# A nanobody against a putative secreted protein from Salmonella enterica

This site posed a mixed chemical problem: helical surface rich in alanine and leucine lay beside a short, acidic tail with exposed backbone. The target was a putative secreted protein from Salmonella enterica, possibly a single domain of it, and the binder was a 118-residue nanobody. All structures and outcomes here were computed, and no affinity was measured.

Target sequence: MTWKQVNYNIQLADNNKDIVVTSVQKTDKLARSIYVMARMTVSGDSIIKKKNNSLIEIAAKKFESRDRELNQVWKSLPASARTALKQEQRVWVTKKEQQCGKLSDAKSEAIPAEKRISIYKCQLEMTIARTAYLDGSE

Starting nanobody: EVQLQASGGGLVQPGGSLRLSCAASGIPSVLWVASWYRQAPGKQREVVATIDIRDSTEYQDSVEGRFTISRDMAKNTVYLQMNSLKPEDTAVYFCNARRKRRPALDYWGQGTQVTVSS

In silico complex, binder last:
Amino acid sequence: MTWKQVNYNIQLADNNKDIVVTSVQKTDKLARSIYVMARMTVSGDSIIKKKNNSLIEIAAKKFESRDRELNQVWKSLPASARTALKQEQRVWVTKKEQQCGKLSDAKSEAIPAEKRISIYKCQLEMTIARTAYLDGSE
Amino acid sequence: EVQLQASGGGLVQPGGSLRLSCAASGIPSVLWVASWYRQAPGKQREVVATIDIRDSTEYQDSVEGRFTISRDMAKNTVYLQMNSLKPEDTAVYFCNARRKRRPALDYWGQGTQVTVSS
């Protein structure tokens, strides 16, 4: 296939946001229309990213609050009970990461937002249940 | 299957002492509330002592100061130390375990006879 040497070339600029139109024709209107469309797409992606960051922050704060409560309940147990439960608690921590995913992944920007939120929500649910178990509340 | 095994009963003179034991097996957690109950002939079963998962204890007024409930988490065993025994302490003693998870489950041991007579 042979590329034509056309009067218009449309390509992304080095910043991957702007459309660069190179032309031997003098029509300014087409270049403006393409630029506006590219700018609108980038703005939409930025809005989605901001929404996802807010949802991740909410999920993280909820988990962290319940993780602190779990630690407080654990410390409130008699030392003999903590000794008797020590291995069971280690197994539970491993099970939580295997079932929900690692907290290091939830904190990583390299991981998709949906996955990060899912890890926090799963870890939250398991932490609430474990706290109730350790608290012995009725 | 959950099994509670009470032991340590016997015949003793007034003022004597006995130590009851309740060994638990098949319970999935050490986080359970333990109680000792007793039932004298012709009377209803009554709670004598309770120990919760944080080792907080409660006693029936008639035994407070004389009886001590305790727990060994490593052996999953609950004890009732009975001192200064009186004829009115004569009864069959039962251990009970309750879990605070939902739903709550009660387990009962077989009784052990305690007889206090001169």

Numbering runs sequentially along each chain, without an antibody numbering scheme. Every substitution was made in the nanobody, on the best design so far, called the working design.

## The target's tail and the surface around S76

The first design carried R101I in CDR3, where the arginine had no steady contact with the target. In the model, R101I appeared to impair binding, and it was dropped. The variant could not be placed on the target with confidence. The starting contacts did not explain why.

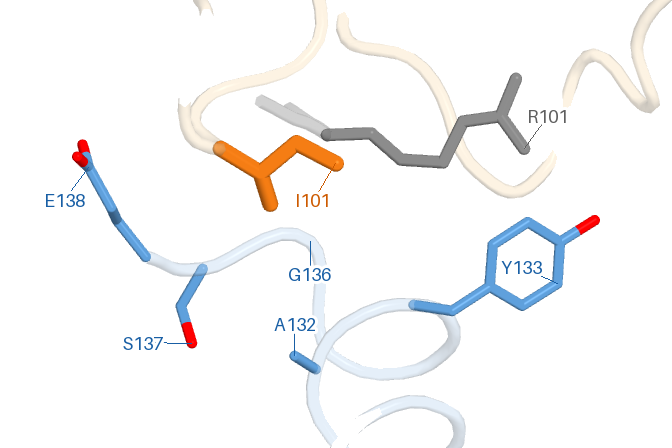
R101I near target Y133, G136 and E138, with the old side chain gray, the new one orange and target residues blue. Only one of the repeated predictions is pictured each time, with dashes for its possible hydrogen bonds; the text counts only contacts that most of the models share.

R54V replaced a CDR2 arginine that hydrogen-bonded to target S76 and formed a salt bridge with target D135. The variant behaved as a weaker predicted binder, so the starting design stayed. No reliable binding arrangement emerged, perhaps because valine was too short to reach the surface that arginine had touched.

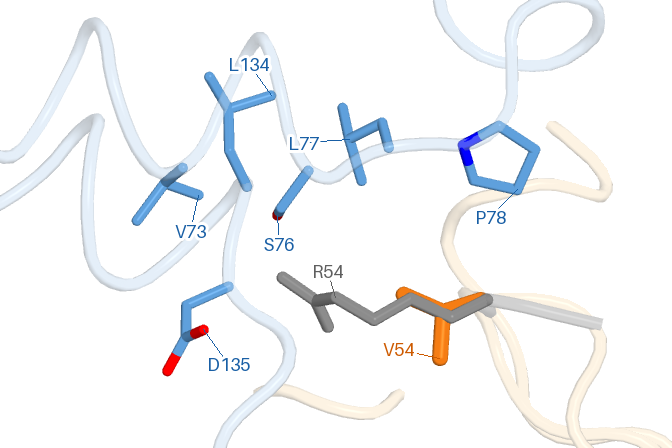
R54V laid onto the earlier design's pose, with target S76, L77 and D135.

K100Q and R101K came together in CDR3, where K100 had rested against target G136 and R101 had lacked a steady partner. The model expected binding to rise sharply, and this became the working design. Both new residues made backbone-to-backbone hydrogen bonds with G136. K101 also lay along target D135, G136 and S137 and formed a salt bridge with D135.

Elsewhere, binder L31 gained contact with target L77, binder D55 with P78, and binder R99 with G136. Binder S29 lost its contacts with Y133, and R54 its salt bridge. CDR3 seemed to have taken over the pairing with D135, though this design could not divide the credit between the substitutions.

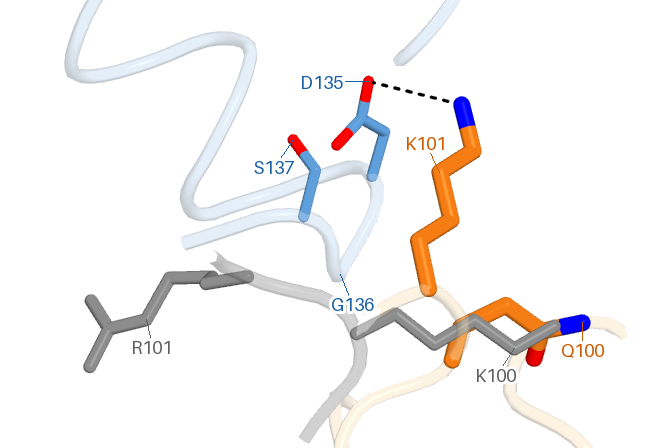
K100Q and R101K with target D135, G136 and S137, the old binder laid onto the new pose.

## CDR2 and CDR3 around P78 and D135

R54Y changed an arginine that now held only its hydrogen bond to target S76. The substitution was expected to improve binding and joined the working design. Tyrosine lay against target S76 and L77. With the salt bridge already gone, a broad ring probably suited this uncharged surface better than a flexible cation.

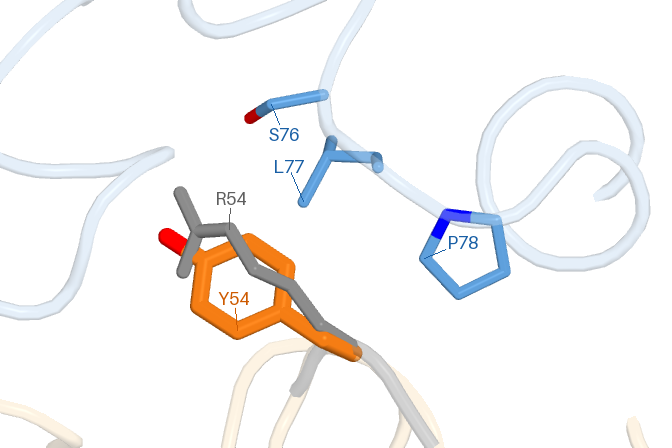
R54Y with target S76, L77 and P78.

The next design combined D55F in CDR2 with Q100K in CDR3. D55 had leaned on target P78, while Q100 by now only grazed target D135 and G136. The predicted verdict on binding was much worse, and neither was kept. Both new residues made the same contacts as the old, but binder K101 no longer packed against D135. A disturbed hold on the tail may have contributed, though neither substitution could be blamed alone.

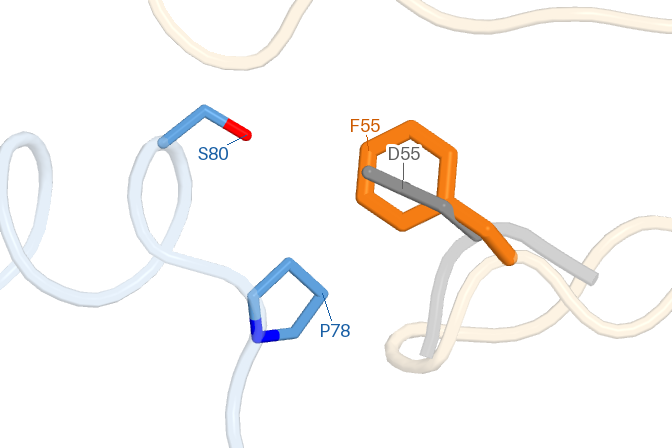
D55F with target P78 and S80.

I53R put a positive charge in place of a CDR2 isoleucine that sat against target D135. It appeared to impair predicted binding severely and was set aside. The model found no dependable placement for the variant. Despite the nearby acid, a long, charged side chain may have fitted poorly in the space isoleucine filled.

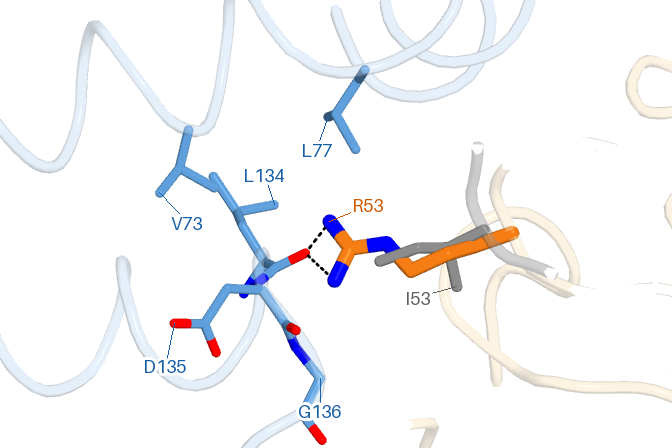
I53R with target L77, L134 and D135.

R99H and K101L altered CDR3 together. R99 had hydrogen-bonded to the backbone of target Y133 and E138 and touched G136 and E138, while K101 had lain along D135 to S137 with its salt bridge and backbone bond. The variant behaved as a badly compromised binder in the prediction and was discarded. Its position on the target was uncertain. Histidine lacks arginine's reach and leucine lacks lysine's charge, so either or both could have loosened the tail.

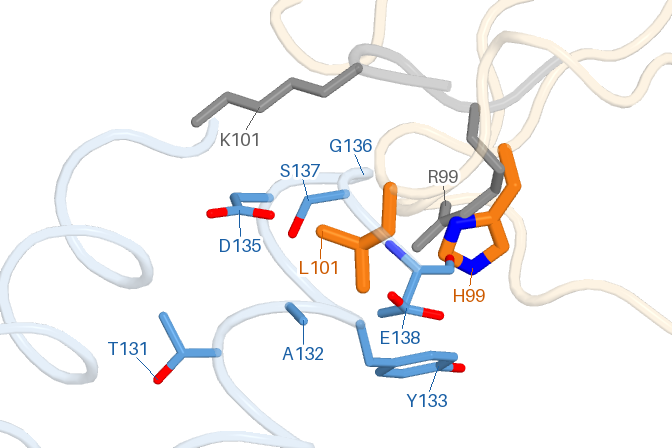
R99H and K101L laid onto the earlier design's pose, with target Y133, D135, G136 and E138.

## CDR1 and the helical surface

V30F enlarged a CDR1 valine that touched target L85. The model expected binding to hold about level, and the working design kept valine. Phenylalanine spread across target A81, A84 and L85. This patch apparently had room for a ring, but the wider contact brought no clear gain.

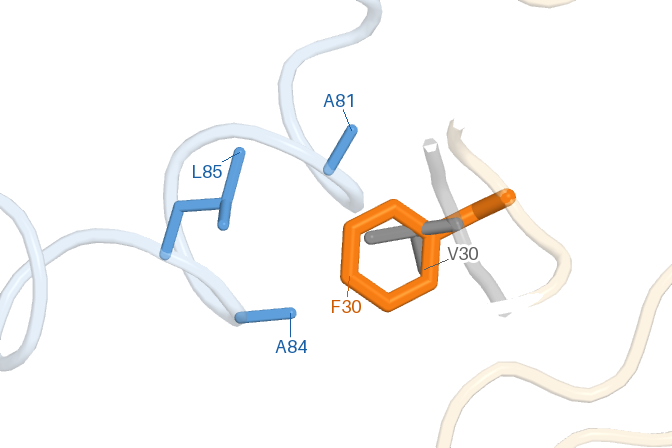
V30F with target A81, A84 and L85.

L31N replaced a CDR1 leucine nestled among target L77, L85, Y133 and L134. It was expected to weaken binding greatly, and leucine stayed. Asparagine hydrogen-bonded to the Y133 backbone but lost the leucine's packing, while binder M73 gained contact with target A81 and binder Q100 with G136. The polar bond was probably poor compensation for leaving a hydrophobic cluster unfilled.

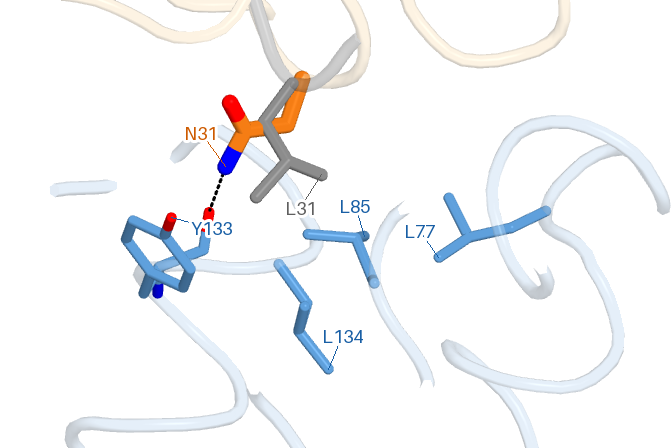
L31N with target L77, L85, Y133 and L134.

## The three loops and their supporting positions

Y54P exchanged the CDR2 tyrosine that covered target S76 and L77 for proline. Predicted binding came out far worse, and tyrosine was retained. The model could not settle on a complex. Like valine earlier, proline offered little reach, and its constrained backbone may also have bent the loop.

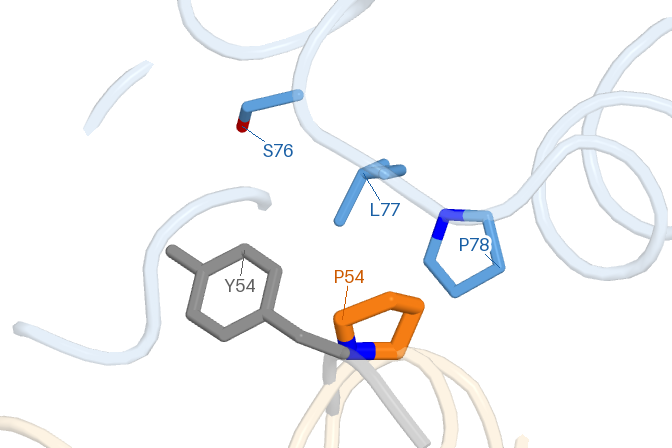
Y54P laid onto the earlier design's pose, with target S76, L77 and P78.

K101T shortened the CDR3 lysine that ran along target D135 to S137, pairing with the acid and bonding to the G136 backbone. In the model it appeared to impair binding heavily, so it was not kept. No trustworthy pose was found. Threonine is polar, but it probably lacked both the length and the charge to engage D135.

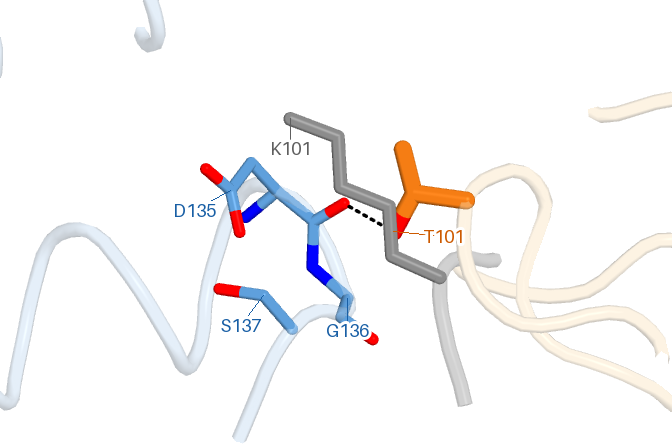
K101T with target D135, G136 and S137.

A34V added bulk to a CDR1 position with no steady target contact. The variant behaved as an improved predicted binder and became the working design. Valine made no steady contact either, so the interface did not explain the gain. It may have supported the binding loops through packing within the nanobody.

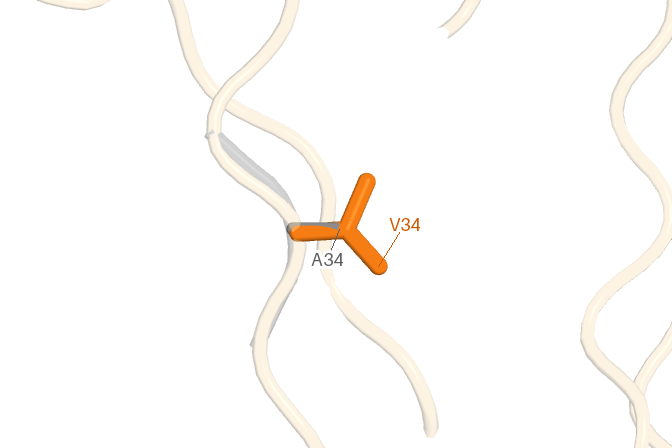
A34V, with no target residue close enough to be drawn.

K101I again replaced the lysine that held target D135, G136 and S137, this time with a branched hydrocarbon. The model expected binding to fall steeply, and lysine remained. The variant had no well-defined placement. Isoleucine could not form the salt bridge, and nonpolar bulk was apparently no substitute beside this polar tail.

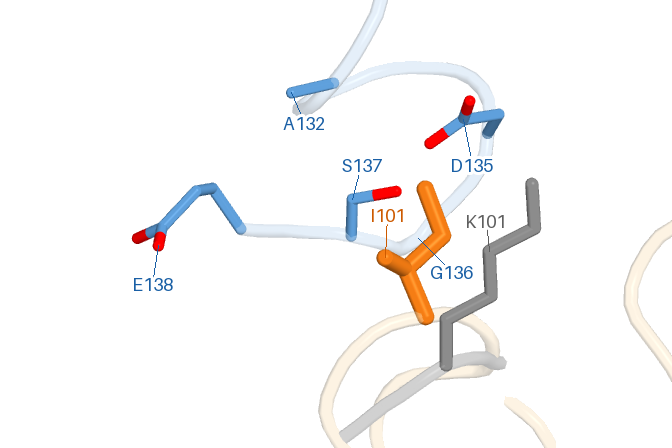
K101I laid onto the earlier design's pose, with target D135, G136 and S137.

I53F put an aromatic ring where the CDR2 isoleucine met target D135. It was expected to weaken binding substantially and was dropped. Again the complex could not be modelled with confidence. Since arginine had also fared badly here, the likelier common cause was size or shape rather than charge alone.

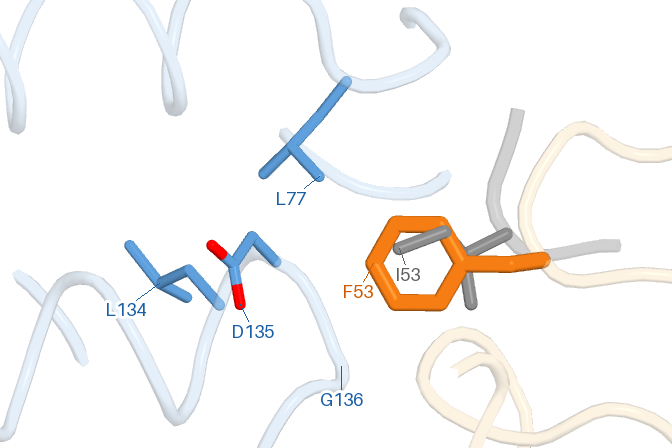
I53F with target L77, L134 and D135.

## Contacts with P78, L85 and the tail

D55L in CDR2 was paired with P103K in CDR3. D55 had touched target P78, and P103 had no steady partner. The predicted verdict on binding was roughly steady, so the working design stood. Leucine kept the P78 contact and K103 found no lasting one. Binder M73 gained contact with target A81, while binder R102 lost a salt bridge to target E138. Position 55 seemed not to require an acid, although opposing effects could have cancelled.

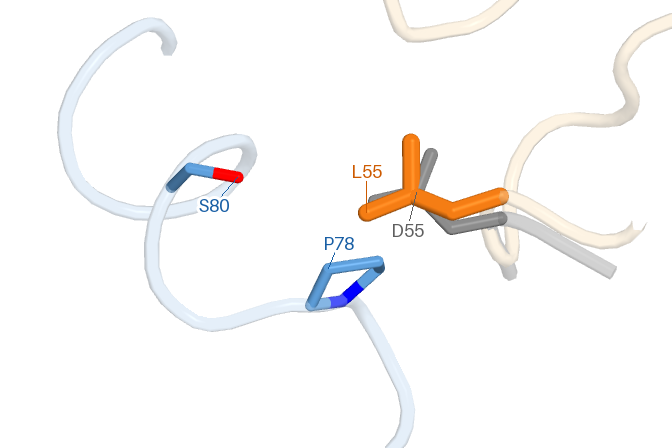
D55L with target P78 and S80.

P28I in CDR1 came with D55G in CDR2, replacing residues that lay against target L85 and P78, respectively. The pair appeared to impair predicted binding and was not carried forward. Neither new residue touched the target steadily. Binder V30 lost contact with target A81 and K101 lost its packing against D135, though binder M73 gained A81. Lost surface contact or looser loops could have been responsible, and the two substitutions could not be separated.

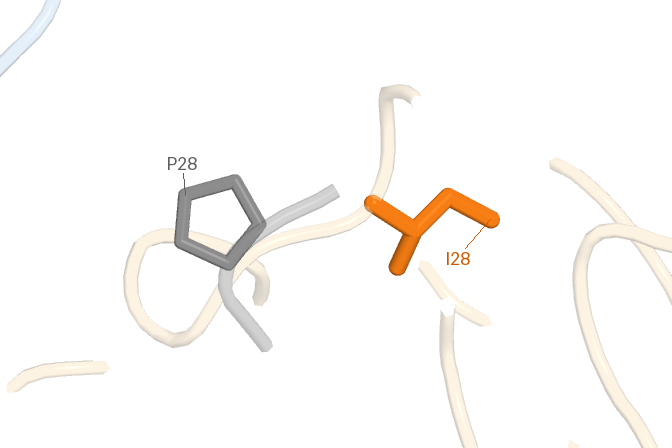
P28I, the old binder laid onto the new pose, with no target residue close enough to be drawn.

K101R restored the original arginine in place of the lysine that lay along target D135 to S137 and paired with D135. The variant behaved as a much weaker predicted binder, and lysine stayed. Arginine kept the salt bridge, the G136 backbone bond and the contacts with G136 and S137, losing only the packing against D135. Charge alone was therefore insufficient, and lysine's slimmer tip may have fitted better. This suggested that R101K had contributed to the earlier paired gain.

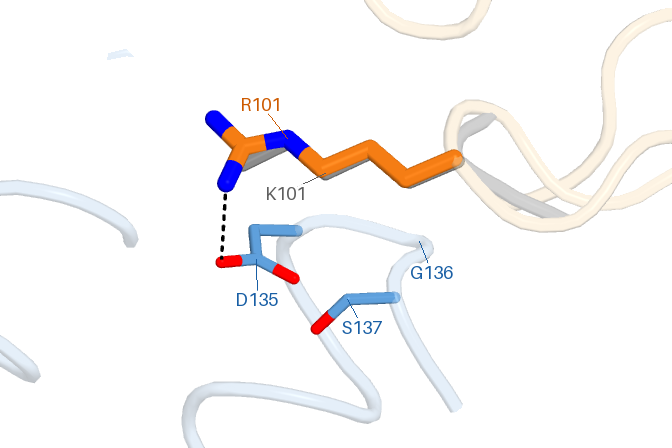
K101R with target D135, G136 and S137.

## The assembled interface

The best design carried A34V, R54Y, K100Q and R101K. It was predicted to bind far better than the start, with a confidently modelled interface.

Final nanobody: EVQLQASGGGLVQPGGSLRLSCAASGIPSVLWVVSWYRQAPGKQREVVATIDIYDSTEYQDSVEGRFTISRDMAKNTVYLQMNSLKPEDTAVYFCNARRQKRPALDYWGQGTQVTVSS

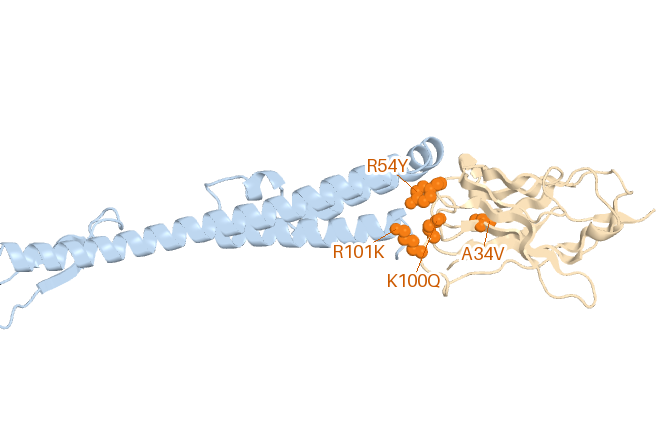
The whole final complex, with the target pale blue, the binder pale orange and side chains that differ from the start as orange spheres.

At the target's acidic tail, the predictions favored lysine specifically at binder position 101, paired with D135 and bonded to the G136 backbone. Beside it, binder R99 held the Y133 and E138 backbone and binder R102 paired with E138, though neither was changed alone. Glutamine at 100 was carried forward without its own contribution being isolated.

On the adjoining surface, the predictions favored leucine at binder 31 among target L77, L85, Y133 and L134, isoleucine at 53 against D135, and tyrosine at 54 over S76 and L77. Valine was preferred to alanine at 34, away from direct contact. Position 30 accepted valine or phenylalanine, and the rim contacts of P28 and D55 looked worth keeping. The predictions argued against a small polar residue at 31, larger side chains at 53, short ones at 54, and every tested replacement for K101, including arginine.